# Mutating a nanobody against PduA

The target is the propanediol utilization polyhedral body protein PduA, from the Klebsiella/Raoultella group.

Target sequence: MKSLGVIETRGLVAAVQAVDAACKSAGVSCIGYRKVGSGLVSVCFEGEISAIHTAIERGVAVAALIDPQVKSLTIARPERSVVDALSTLKGRPPRAERCRAA

Starting nanobody, numbered sequentially along the chain: QVQLQESGGGLVQAGGSLKLSCTASGLTSSIHGMGWFRQIARKKREFVASIYSIAGLINYLDSVKGRFIISRDDAKNTLYLQMNSLKPEDTAVYYCAASRSTEYSLDPSTFDYWGQGTQVTVSS

Co-folded model of the target and the binder:
């Protein structure tokens, strides 16, 4: 079963840095990122729960250097409704992209 | 410390509506998720609805989907529960709860702060 992690930053630069750091630190896939309005960008990761925790810790640490108010959430056992909510926050479905391609 | 204060409970006829409010005060910047739970006499607290700040994740108990709407006013630090099409089985003490965890959960044991509760009674 795959777990999810979300990092939300103000600005794309912080989000890109978070994705880069997260994917380099653990075996997670970035399944998409979305502009959620008001300058906020959410990035979503998929992987084993321990990898998600490592990726989120590292991604947040790096993103915080640019956006001190960066936020995160870990979802260990995502129900379908949670996956769907993440895919429709901006009206677009998630993409199944590997984090190393970012 | 976070303090939660519920209001808006009362007596209503079946088919009616009520809107519950929960105002949070104190160190509210540490709160990542909030929710409503209810307790029918002699039973454990039951999850009703939740909202997490990141991504705006909302979840509902199946039996209230389509009838209850959770929302939050960040400026007022207030959580709401609009309860429509109320049924006698919705009669309970409703509690507001908040979690400091960045781990998503619907389990009441994972919520750190609780209000004192507000009685909702739905009569036939």
């Amino acid at each position: 079963m795959k777990s999810l992690g979300v990092i939300e930053t103000r600005g794309l630069v912080a989000a890109v840095q978070a994705v880069d750091a997260a994917c380099k630190s653990a075996g997670v896939s970035c399944i998409g990122y979305r502009k959620v309005g008001s300058g906020l960008v959410s990035v979503c990761f998929e992987g084993e729960i321990s990898a998600i925790h490592t990726a989120i810790e590292r991604g947040v640490a790096v993103a915080a250097l640019i956006d001190p108010q960066v936020k995160s959430l870990t979802i260990a056992r995502p129900e379908r409704s949670v996956v769907d909510a993440l895919s429709t926050l901006k009206g677009r479905p998630p993409r199944a992209e590997r984090c190393r391609a970012a | 410390q976070v303090q939660l204060q519920e209001s808006g409970g009362g007596l209503v006829q079946a088919g009616g509506s009520l809107k519950l409010s929960c105002t949070a005060s104190g160190l509210t910047s540490s709160i990542h998720g909030m929710g409503w739970f209810r307790q029918i006499a002699r039973k454990k607290r039951e999850f009703v609805a939740s909202i997490y700040s990141i991504a705006g994740l909302i979840n509902y108990l199946d039996s209230v989907k389509g009838r209850f709407i959770i929302s939050r006013d960040d400026a007022k630090n207030t959580l709401y529960l609009q309860m429509n099409s109320l049924k006698p089985e919705d009669t309970a003490v409703y509690y507001c709860a908040a979690s400091r965890s960045t781990e998503y959960s619907l389990d009441p044991s994972t919520f750190d702060y609780w209000g004192q509760g507000t009685q909702v009674t739905v009569s036939s």

All structures and binding effects here are computed predictions, and experiments might show something different.

1. What happens when the nanobody takes I54R, L57P and Y104F together? Its I54 sits against target V6, I7, E8, K71, S72 and L73, and its L57 against target V82 and L86. Its Y104 meets target L73, I75 and V82, with a backbone hydrogen bond to T74. The variant is predicted to impair binding severely and cannot be placed reliably on PduA. A buried charge or a loop-distorting proline could be responsible, but the effects cannot be separated.

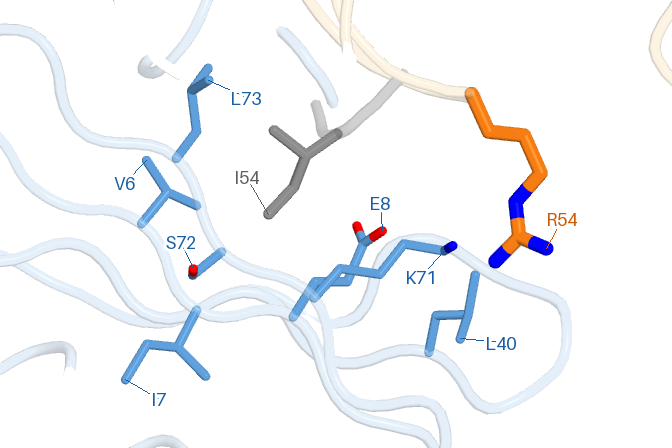
I54R laid onto the earlier design's pose, with the old side chain gray, the new one orange and target residues, including V6, E8 and L73, blue. Here and below, any dashes link polar atoms that lie close in one sampled model; the text goes by what most predictions agree on, which may be fewer bonds.

2. How do H32N and A55L fare? Nanobody H32, in CDR1, has no steady contact, while A55, in CDR2, grazes target E8 and L86. The pair is predicted to improve binding and becomes the current lead. L55 rests against target V6, N32 brushes target K71, and nanobody I31 gains a backbone hydrogen bond to that lysine, though I54 loses target I7. Leucine may fill hydrophobic space that alanine leaves open, but either mutation could be helping.

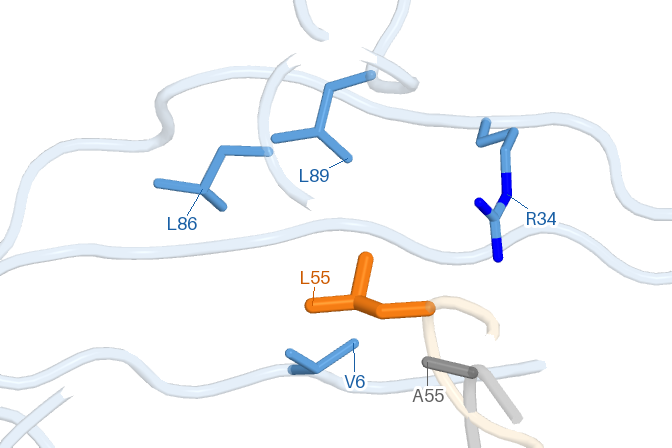
A55L with target V6, R34, L86 and L89.

3. What about I31Y, S53D and L106G? Nanobody I31 bonds to target K71 through its backbone, S53 lightly touches the same lysine, and L106 skims target E79. Together they are predicted to impair binding. D53 forms a salt bridge with K71, but the bond from position 31 disappears and nanobody L57 leaves target V82. The new charge pair may not repay those losses.

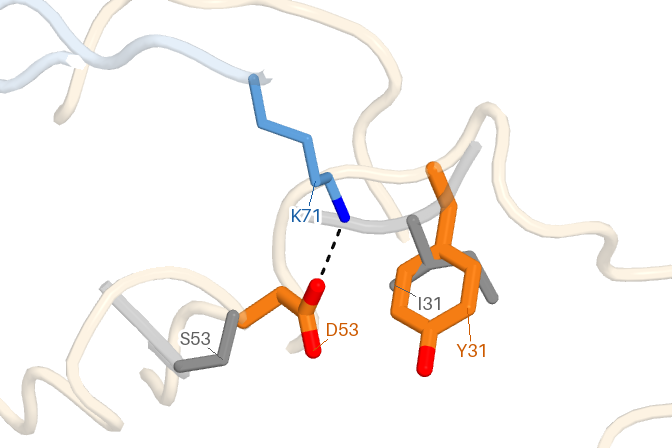
S53D and I31Y with target K71.

4. Where do N32P and L55V take the design? Nanobody N32 is in faint contact with target K71, and L55 leans on target V6. This variant is predicted to impair binding. V55 reaches target L89 and makes a backbone hydrogen bond to E8, while P32 has no steady partner and I31 loses its bond to K71. Proline may restrict CDR1 unfavorably, although the shorter valine could also contribute.

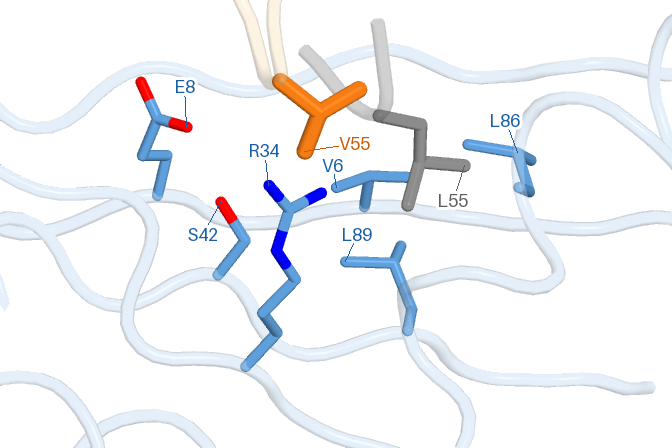
L55V with target residues including V6, E8 and L89.

5. What follows from I31E and Y104Q? Nanobody I31 supplies the backbone bond to target K71, and Y104, in CDR3, covers target L73, I75 and V82. The mutations are predicted to impair binding greatly. Q104 keeps the backbone bond to target T74 but gives up the hydrophobic contacts. E31 only grazes K71, and nanobody E103 loses its hydrogen bond to target H53. Polar glutamine probably suits this greasy patch poorly, though it is not tested alone.

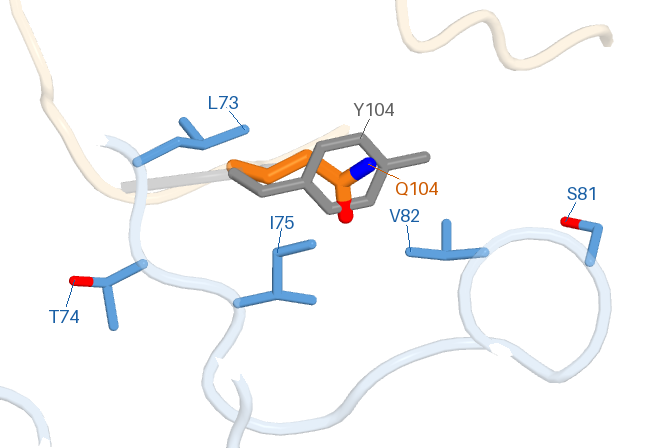
Y104Q with target L73, T74, I75, S81 and V82.

6. Does N59Q make a difference? Nanobody N59 lies against target S81, on a helix. Predicted binding is about the same, so the current lead stays. The longer glutamine forms a hydrogen bond to S81, which may be worth little more than the bonds to water it replaces.

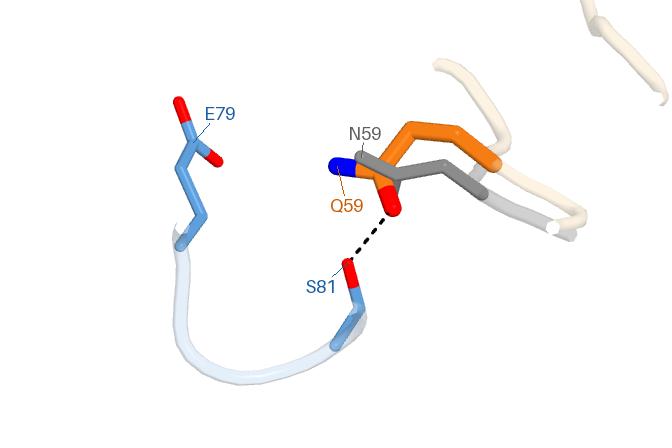
N59Q with target E79 and S81.

7. What does Y104V do on its own? The nanobody's tyrosine spans target L73 and I75 on a strand and V82 on a helix. The swap is predicted to impair binding sharply. Valine retains L73, I75 and the T74 backbone bond, but both it and nanobody L57 lose V82, and the I31 bond to target K71 goes too. Being hydrophobic seems insufficient here without the length to reach the helix.

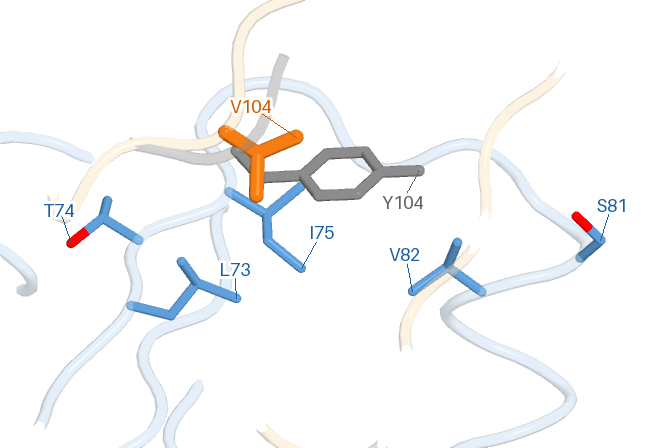
Y104V with target L73, T74, I75, S81 and V82.

8. And how does Y104M compare? It replaces the same tyrosine over target L73, I75 and V82. Methionine is predicted to improve binding, and this variant becomes the current lead. It preserves those contacts and the T74 backbone bond. Elsewhere, nanobody S53 bonds to target K71, L55 meets target S42 and L57 meets target L86, while the I31 bond and I54's contact with target L73 are lost. A long, flexible, nonpolar side chain may fill the patch while letting CDR2 settle more comfortably.

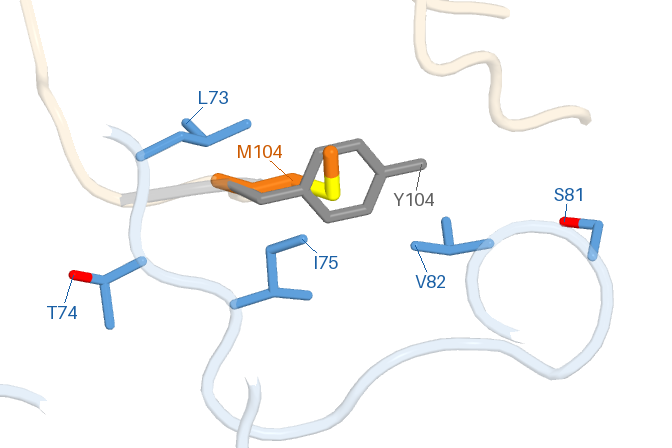
Y104M with target L73, T74, I75, S81 and V82.

9. Does T110S matter? Nanobody T110 belongs to CDR3 but makes no lasting contact with PduA. Predicted binding is essentially unchanged, and the mutation is not kept. Serine also stays clear of the target, so the missing methyl group probably has no role at the interface.

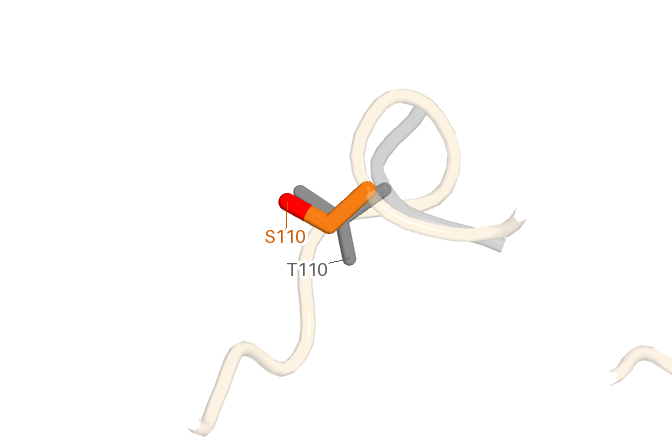
T110S, with no target residue close enough to draw.

10. What comes of adding a charge with I58K? Nanobody I58 only skims target S81 and V82. The variant comes out roughly level with the current lead in predicted binding and is set aside. Lysine touches the same residues just as lightly, although nanobody L55 loses target V6. The charge can probably remain in water at this peripheral position.

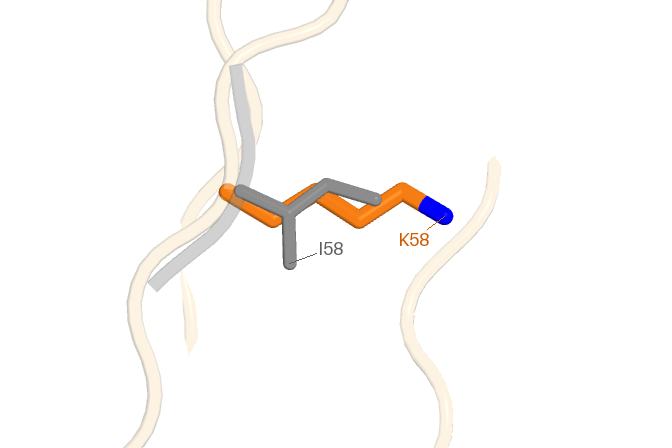
I58K, with no target residue near enough to be shown.

11. How does the interface respond to I54V? Nanobody I54 nestles among target V6, E8, K71 and S72. Shortening it is predicted to impair binding. Valine keeps V6 and E8 and picks up L73, but lets go of K71 and S72. Nanobody S53 also loses its bond to K71, and L57 loses target L86. Isoleucine's extra carbon appears to help seat CDR2 across these strands.

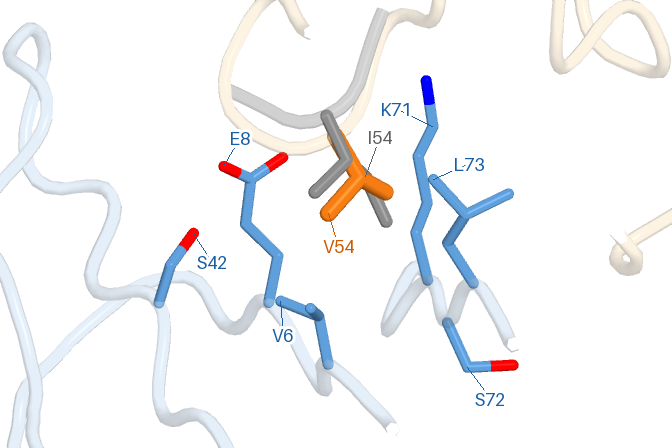
I54V with target residues including V6, E8, K71 and S72.

12. What if I54V comes with L55A and N59Q? In the current lead, I54 contacts target V6, E8, K71 and S72, L55 contacts target V6 and S42, and N59 brushes target E79, S81 and V82. The combination is predicted to impair binding. V54 trades E8 for L73, A55 exchanges its packing for a backbone bond to E8, and Q59 rests on V82. The hydrogen bonds from nanobody S53 and E103 to target K71 and H53 vanish. Reduced hydrophobic bulk in CDR2 is a plausible cause.

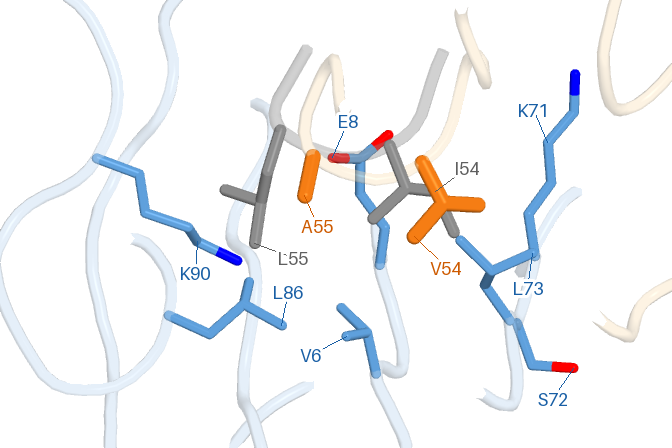
I54V and L55A with target residues including V6, E8, K71 and L73.

13. What is the effect of G33A, N59V and L106T? Nanobody G33 and L106 have no steady partners in the current lead, and N59 only grazes target E79, S81 and V82. This set is predicted to improve binding and is carried forward as the current lead. A33 and T106 make no stable contact, and V59 just brushes E79 and V82. Nanobody I31 regains its backbone bond to target K71, while L55 loses target V6 and L57 loses target V82. These contacts do not clearly explain the gain, which might come from loop shape.

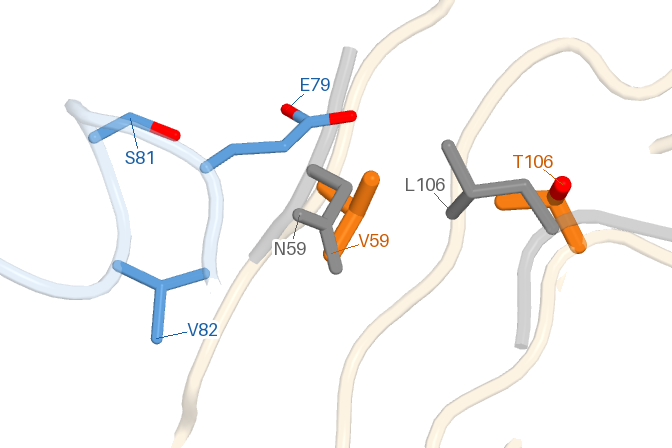
N59V and L106T with target E79, S81 and V82.

14. How do Y52F, L55R and I58L play out? Nanobody Y52 lies against target L73, L55 against target S42, and I58 lightly touches target S81 and V82. They are predicted to impair binding drastically, leaving no dependable model of the complex. Arginine may be too large and charged for the space around position 55, but the lost tyrosine hydroxyl or the change at 58 could also matter.

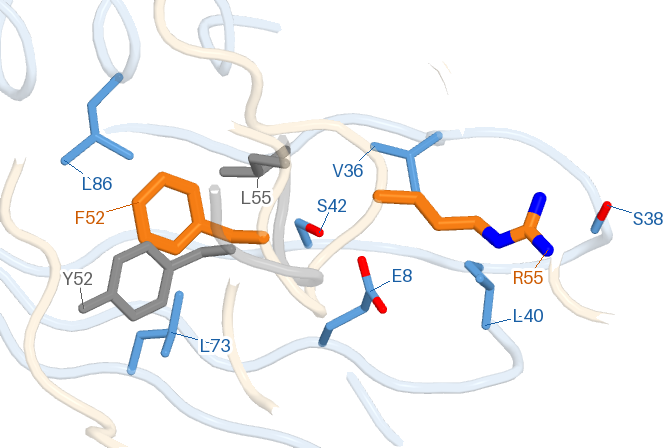
L55R and Y52F with target residues including E8, V36, S42 and L73.

15. What do T102D and M104A bring? Both nanobody positions form backbone hydrogen bonds with target T74, and M104 also covers target L73, I75 and V82. The pair is predicted to impair binding heavily. The backbone bonds survive and A104 still meets L73 and I75, but it falls short of V82, which nanobody V59 now contacts. Nanobody N32 loses a hydrogen bond to target K71. The resemblance to Y104V points to the short side chain, though the aspartate may share the blame.

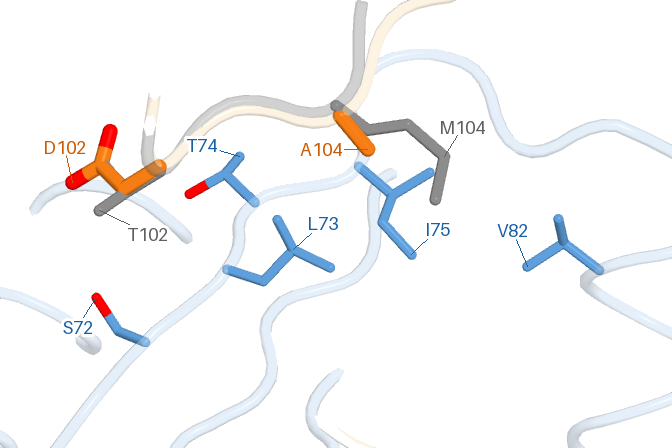
M104A and T102D with target S72, L73, T74, I75 and V82.

16. What does L55F change? In the current lead, nanobody L55 sits against target S42. Phenylalanine is predicted to impair binding. Its ring contacts target R34, V36, S42, L86 and L89, and nanobody L57 and E103 gain packing against target V82 and H53 respectively. The added contacts do not account for the result; perhaps the rigid ring crowds the site.

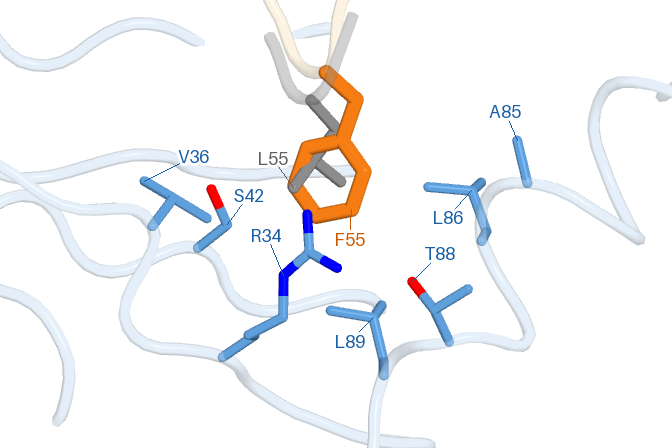
L55F with target residues including R34, V36, S42, L86 and L89.

The best design overall is variant 13, carrying H32N, G33A, A55L, N59V, Y104M and L106T. It is predicted to bind far better than the starting nanobody.

Final sequence: QVQLQESGGGLVQAGGSLKLSCTASGLTSSINAMGWFRQIARKKREFVASIYSILGLIVYLDSVKGRFIISRDDAKNTLYLQMNSLKPEDTAVYYCAASRSTEMSTDPSTFDYWGQGTQVTVSS

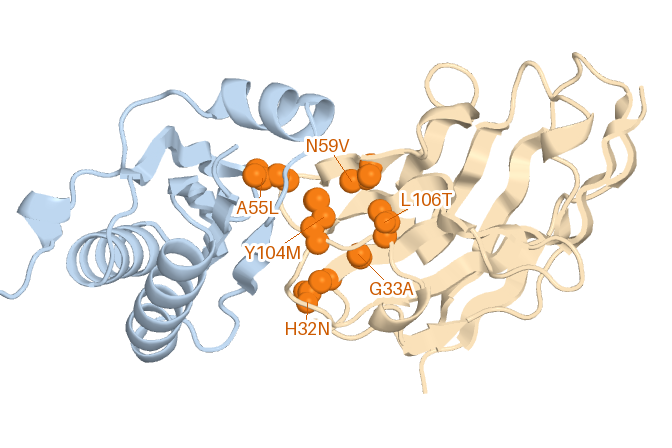
The whole final complex, with the target pale blue, the nanobody pale orange and side chains that differ from the start as orange spheres.

So what does PduA want from a binder? The predictions favor a CDR3 whose backbone pairs with target T74 through positions 102 and 104, with E103 bonding to target H53. Position 104 needs a long, largely nonpolar side chain that bridges target L73, I75 and V82. Methionine does better than tyrosine, while variants with short or polar replacements do far worse even with the backbone pairing intact.

In CDR2, the predictions favor isoleucine at 54 against target V6, E8, K71 and S72, and a medium-sized aliphatic residue such as leucine at 55, near target S42. The best design also keeps Y52 on target L73 and L57 on target L86. Around this core, nanobody S29, I31, N32 and S53 hydrogen-bond to target K71, and framework K65 forms a salt bridge with target E79.

The predictions argue against shrinking 54 or 104 and against phenylalanine at 55. Arginine at 54 or 55 and proline at 32 or 57 look risky too, though they appear only alongside other mutations. An extra hydrogen bond, salt bridge or broader contact surface does not by itself ensure better predicted binding.